Designing a minibinder for a DUF6916 family protein

A threonine ends the target chain and lies within the binding site, beside a sheet bearing isoleucine, phenylalanine and methionine side chains. The target is a DUF6916 family protein from Alphaproteobacteria, and the binder is a helical miniprotein of 91 residues. Nothing here is measured: all structures and binding effects are computed predictions.

Target: METLTTLTIKTFEALGDNNFILRAQNGEDTLTLELIEVKAMGQAEREGGAFAILFQGPPQPKLDQATYGLEHSELGTVALFLVPVAEKAVGFQYEAIFT

Starting binder: SKKEAALKIFNRIAEALKRLMPGFEDEEKFKKIKEEFLEAAPNLENLDQEFDALIALLFKNFGLDYEKEEHKSVLNELIKEFREVKKEILA

The predicted pose of the binder on its target:
Amino acid sequence: METLTTLTIKTFEALGDNNFILRAQNGEDTLTLELIEVKAMGQAEREGGAFAILFQGPPQPKLDQATYGLEHSELGTVALFLVPVAEKAVGFQYEAIFT
Amino acid sequence: SKKEAALKIFNRIAEALKRLMPGFEDEEKFKKIKEEFLEAAPNLENLDQEFDALIALLFKNFGLDYEKEEHKSVLNELIKEFREVKKEILA
Repeated sequence: METLTTLTIKTFEALGDNNFILRAQNGEDTLTLELIEVKAMGQAEREGGAFAILFQGPPQPKLDQATYGLEHSELGTVALFLVPVAEKAVGFQYEAIFT
Repeated sequence: SKKEAALKIFNRIAEALKRLMPGFEDEEKFKKIKEEFLEAAPNLENLDQEFDALIALLFKNFGLDYEKEEHKSVLNELIKEFREVKKEILA
């Protein structure tokens, strides 16, 4: 069973830490993405329904849309397809979808 | 093949979206989304993740809003369509 197929909206709502860490491929630089929103999207076959999660990133660097491995203290490394969806004064926001 | 499956998913879902939301017939935008989706699909582990990525691309590029009931209803119909195309691919 794939890790992403077992994640539910409650998994993200219950996290004690909202910080997710992205490491550069050279292994030296890190970027923190903060989980700031979890939104229900209606019914689906996934337990708890479909949902979206929103990450707040810094003003630099801007991430291109791609699949990123994100490290979390409770979830380990999860591979998420992130799409940049907003630019704020405090940085870019990215979204991942779970249906 | 994996590329053939991704194309089938894209074509089926794009066709459904055009039917469900008249006026969403921006072929240049669909061509862009198709290219982005086909680039992303090989890095995803399964068909469900491919569909989730496609939904993210469609919602971003067409400015759809998860809080609007009309757009939630559209997503529900796209999920049903994906369920059918997934059966065809795995058959």

Binder helix 3 lies across target F81, I97 and T99, while the following loop and helix 4 reach target M41. This binder is our first working design, and every change is made on the binder.

What happens with Q to L at position 49 and K to R at position 60, both in helix 3, plus E to A at loop position 67?

Prediction: a loss of modelled affinity. Position 49 still meets target L4, and the arginine keeps lysine's contacts with target V83, P84 and V85. Alanine removes a like charge near target E37 but gives up packing against target K39, which may contribute to the loss.

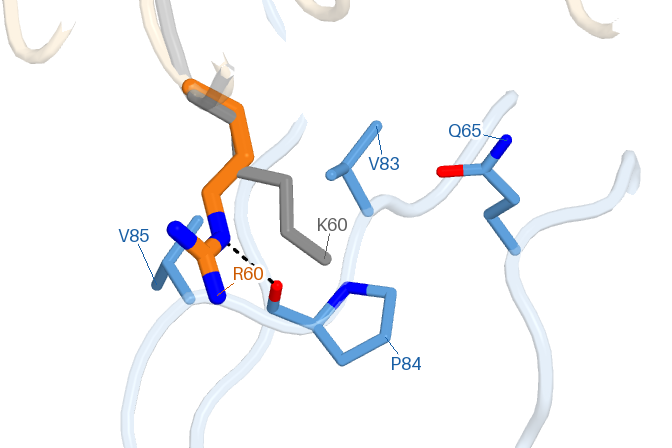
K to R at position 60 (old side chain gray, new orange), with target Q65, V83, P84 and V85 in blue. Only one of the repeated predictions is pictured each time, with dashes for its possible hydrogen bonds; only those that persist from model to model count as bonds in the text.

How about K to L at position 72, in helix 4?

Prediction: computed binding is essentially unchanged. Lysine only grazes target A40 and M41, whereas leucine rests against that methionine. The added hydrophobic contact brings no evident benefit, so lysine stays.

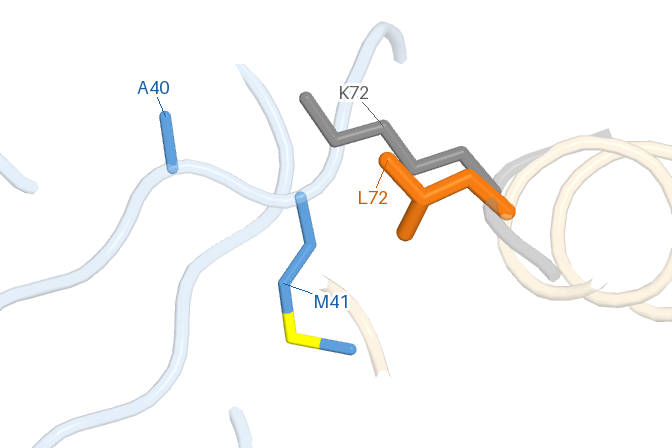
K to L at position 72, with target A40 and M41.

What if we combine A to V at position 53 in helix 3 with K to F at position 72 and L to F at position 75 in helix 4?

Prediction: modelled affinity falls sharply. Valine stays on target F81, and both rings meet target M41, with binder F72 also reaching target G42 and binder F75 reaching target A50 and T99. However, binder A40, K60 and I79 lose their packing on target F81, V85 and T99, respectively. The combined bulk may disturb the fit.

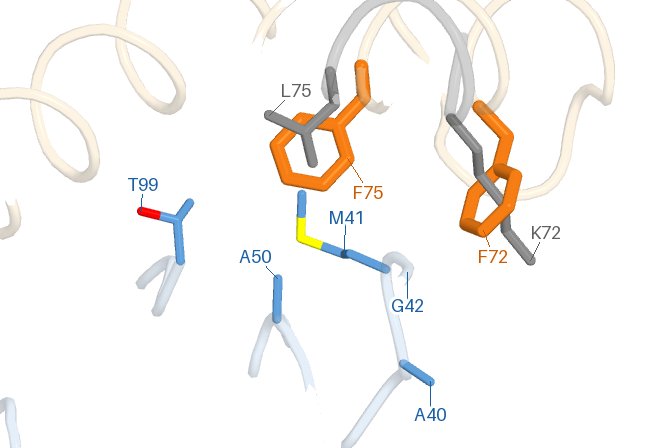
L to F at position 75 and K to F at position 72, with target M41, G42, A50 and T99.

What does Y to H at position 66, in the loop after helix 3, do?

Prediction: computed binding improves, and this mutant becomes the working design. Histidine keeps the hydrogen bond to target E95 and the packing on target K39 and M41, though here it lacks tyrosine's contacts with target A52 and I97. Binder F59 now reaches target I97, and binder L57 meets target Q65. Perhaps the smaller ring lets helix 3 settle.

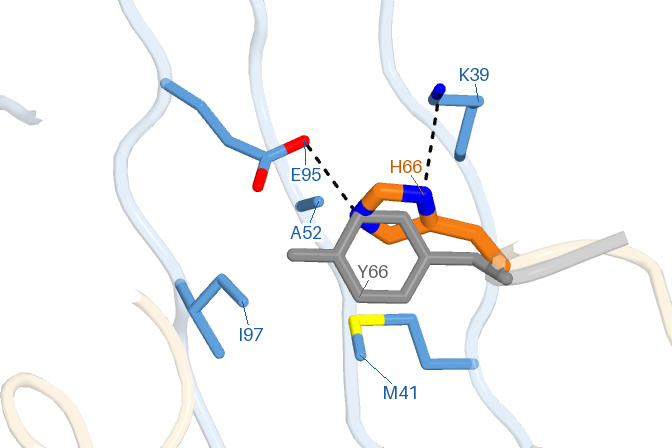
Y to H at position 66, with target K39, M41, A52, E95 and I97.

What follows from F to L at position 51 and A to K at position 56, in helix 3, plus L to A at position 75?

Prediction: a large loss in computed binding, with no reliable placement of the binder. The original residues cover target T99, I97 and M41. A long, charged lysine may fit poorly against target I97, but the other changes also trim packing side chains.

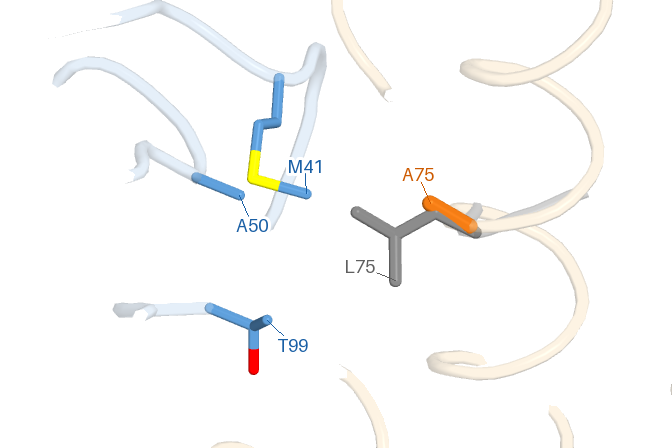
L to A at position 75, overlaid on the earlier pose, with target M41, A50 and T99.

And L to N at loop position 44, H to W at position 66, and R to N at position 83 in helix 4?

Prediction: expected binding is greatly reduced. The asparagines trade packing for hydrogen bonds to target T67 and E45, sacrificing the salt bridge to the latter. Tryptophan still bonds to target E95 and reaches target I97, but binder F59 and L57 lose contacts, possibly through crowding by the larger ring.

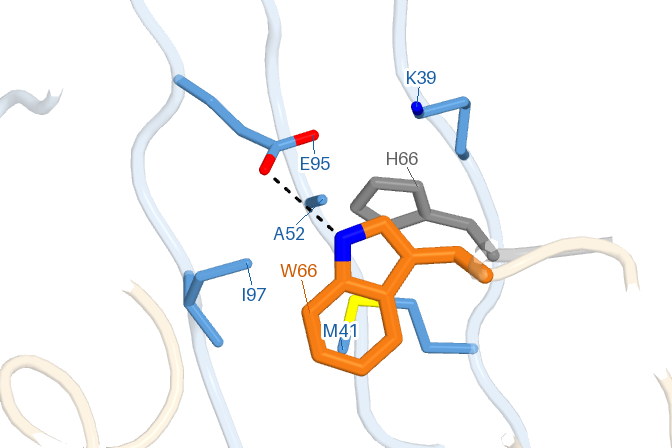
H to W at position 66, with target K39, M41, E95 and I97.

What about F to Y at position 59 in helix 3, with N to A at position 76 and R to L at position 83 in helix 4?

Prediction: modelled affinity rises, and all three changes enter the working design. Tyrosine keeps the packing on target M41 and I97, alanine drops a faint contact with target Q43, and leucine lies against target E45 without arginine's salt bridge. These contacts neither explain the gain nor single out its source.

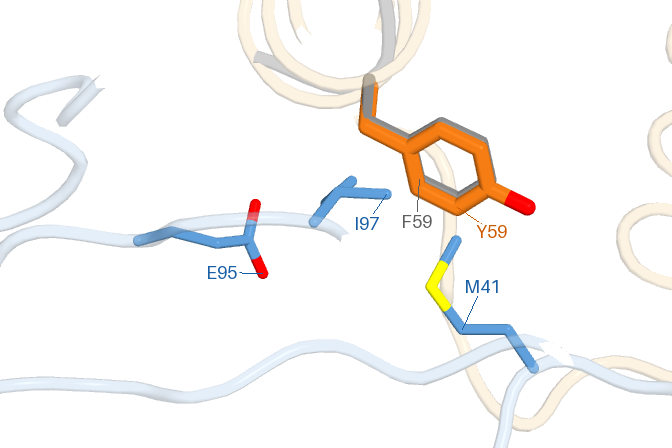
F to Y at position 59, with target M41, E95 and I97.

How does I to Q at position 79, in helix 4, fare?

Prediction: computed affinity holds level, and isoleucine stays. Glutamine still touches target A44 and adds packing and a backbone hydrogen bond at target E45. The cost of taking an amide out of water may cancel the benefit.

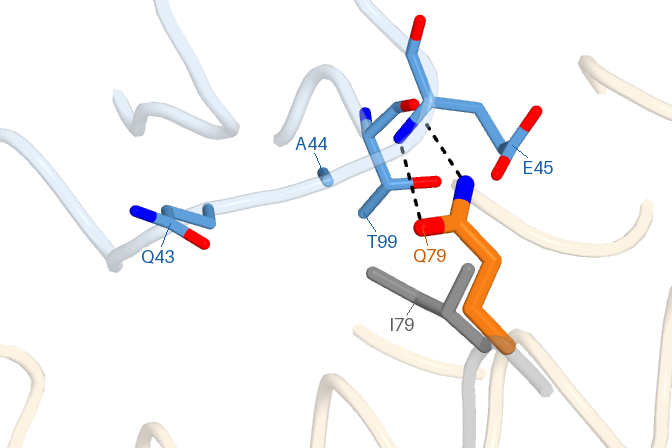
I to Q at position 79, with target Q43, A44, E45 and T99.

What of E to G at position 45, in the loop before helix 3?

Prediction: no clear shift in modelled binding, so glutamate remains. Glycine loses the contact with target M1, suggesting that this contact contributes little.

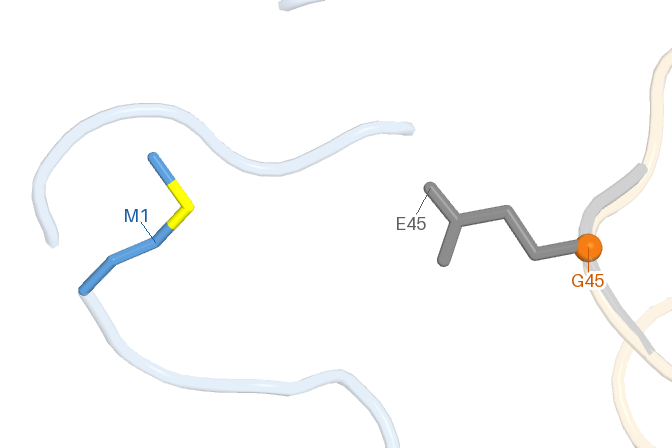
E to G at position 45, with target M1.

Where does L to Q at position 75 take us?

Prediction: expected affinity falls. A hydrogen bond to the backbone of target M41 replaces leucine's packing on that residue, and binder K72 loses its contact there too. The nonpolar methionine appears to prefer a nonpolar partner here.

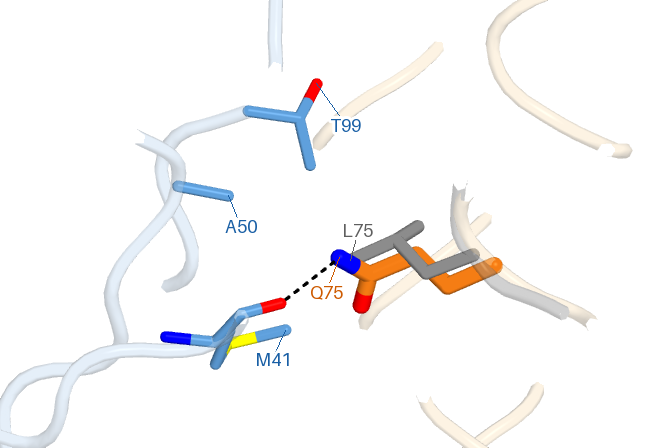
L to Q at position 75, with target M41, A50 and T99.

What comes of E to M at position 36 in helix 2, H to R at position 66 and I to L at position 79?

Prediction: a steep drop in computed affinity. Methionine loses the hydrogen bond to target Q65, which binder L57 also leaves, while leucine stays on target A44. Arginine forms salt bridges with target E37 and E95, and binder E67 pairs with target K39. Exposed charge pairs often yield little, and these apparently fail to offset the mutant's costs.

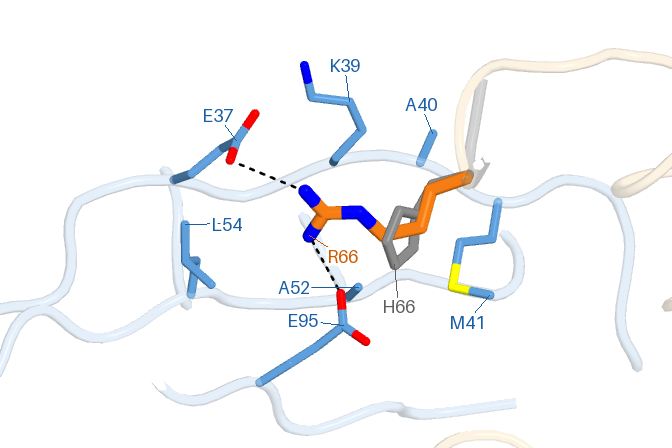
H to R at position 66, with target E37, K39, M41 and E95.

What would you expect from I to P at position 55 in helix 3, E to A at position 67 and L to W at position 83?

Prediction: modelled binding is much reduced, and no dependable complex emerges. The original isoleucine lies against target I97 and T99. Proline cannot donate a helical hydrogen bond, making it a plausible culprit, though it is not tested alone.

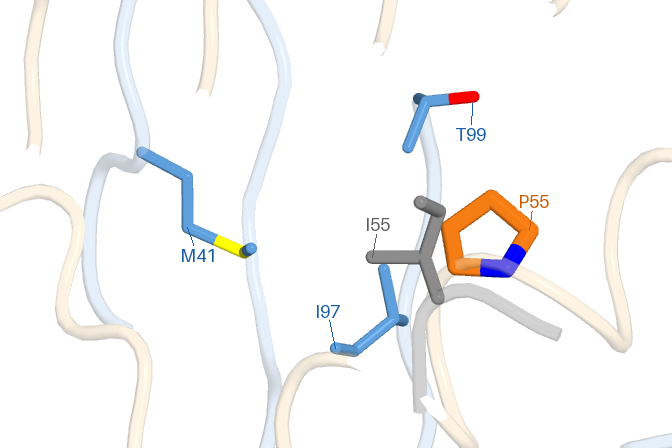
I to P at position 55, overlaid on the earlier pose, with target M41, I97 and T99.

Within helix 3, what about D to P at position 52, A to D at position 53 and Y to M at position 59?

Prediction: a large computed loss, with the binder's placement uncertain. The mutant removes the aspartate that bonds to target R46 and T99, puts charge where alanine meets target F81, and takes a ring away from target M41 and I97. Any of these could hurt.

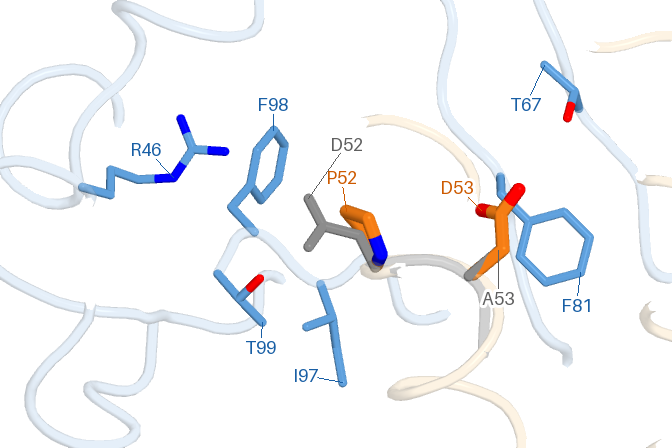
D to P at position 52 and A to D at position 53, overlaid on the earlier pose, with target R46, F81, I97 and T99.

How do E to T at position 36, L to Q at position 44 and K to I at position 60 fare together?

Prediction: expected affinity falls a long way. Position 44 remains marginal, but binder positions 36 and 57 both lose target Q65. Isoleucine keeps target V85 while losing target V83 and the hydrogen bond to the target P84 backbone. The missing polar links may matter.

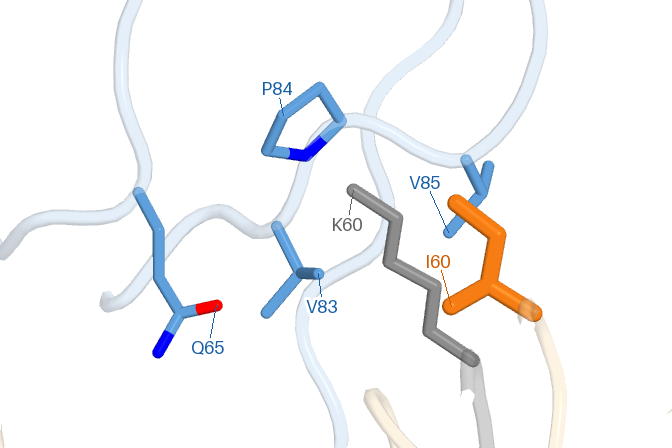
K to I at position 60, with target Q65, V83, P84 and V85.

And L to I at position 83?

Prediction: computed binding is much the same, and leucine is kept. Both isomers rest on target E45, so branching seems unimportant here.

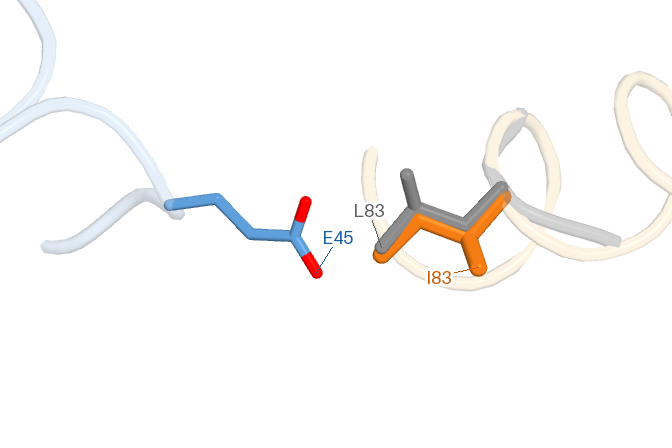
L to I at position 83, with target E45.

What happens with D to N at position 52?

Prediction: a large loss of modelled affinity. The salt bridge to target R46 and the hydrogen bonds to target T99 vanish. The binder adopts a different pose, with asparagine against target F81 and I97 and bonded to the latter's backbone. Since the side chains are similar in size, the negative charge probably anchors the original arrangement.

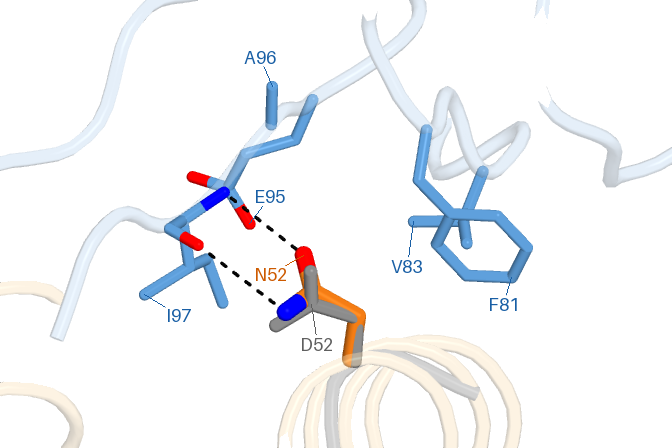
D to N at position 52, the old binder overlaid on the new pose, with target F81, V83, E95 and I97.

What does N to R at position 43, in helix 2, do?

Prediction: expected affinity is about even, and asparagine stays. It only brushes target T67, and arginine finds no lasting partner.

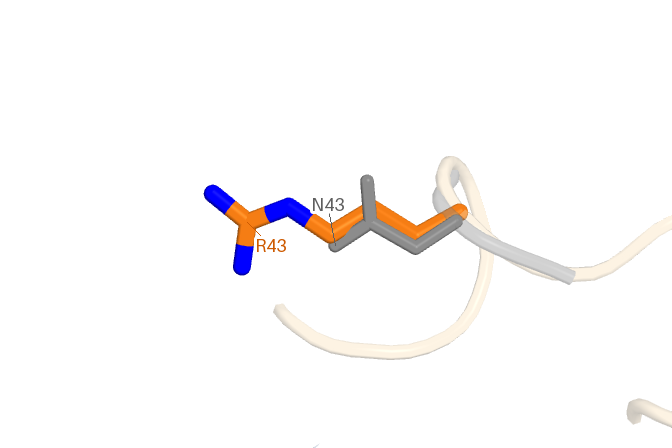
N to R at position 43, with no target residue near enough to draw.

The best design therefore carries Y to H at position 66, F to Y at position 59, N to A at position 76 and R to L at position 83. Its predicted binding is greatly improved over the start, and its interface is modelled with confidence.

Final binder: SKKEAALKIFNRIAEALKRLMPGFEDEEKFKKIKEEFLEAAPNLENLDQEFDALIALLYKNFGLDHEKEEHKSVLAELIKEFLEVKKEILA

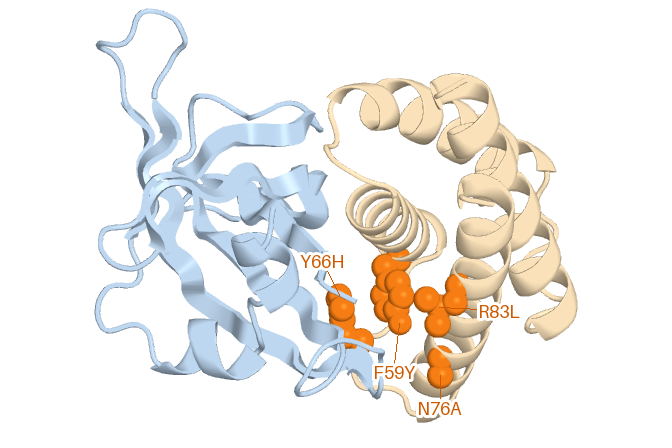
The final complex, target pale blue and binder pale orange, with changed side chains as orange spheres.

What, then, does this target want? The predictions most clearly favor aspartate at binder position 52, facing target R46 and T99. Around it they favor an unbroken, largely nonpolar helix face: binder A53 and L57 on target F81, binder I55, A56 and Y59 on target I97, and binder F51 on target T99. Beside target M41 they favor leucine at position 75 and histidine at position 66, which also hydrogen bonds to target E95. Less directly, they support keeping the hydrogen bonds from binder E36 to target Q65 and from binder K60 to the target P84 backbone.

Binder positions 43, 45, 72, 79 and 83 tolerate the single changes tried. The predictions argue against neutralizing position 52 or making position 75 polar. On the weaker evidence of combined changes, they also discourage proline in helix 3, charge at positions 53 and 56, and extra bulk at positions 66 and 75.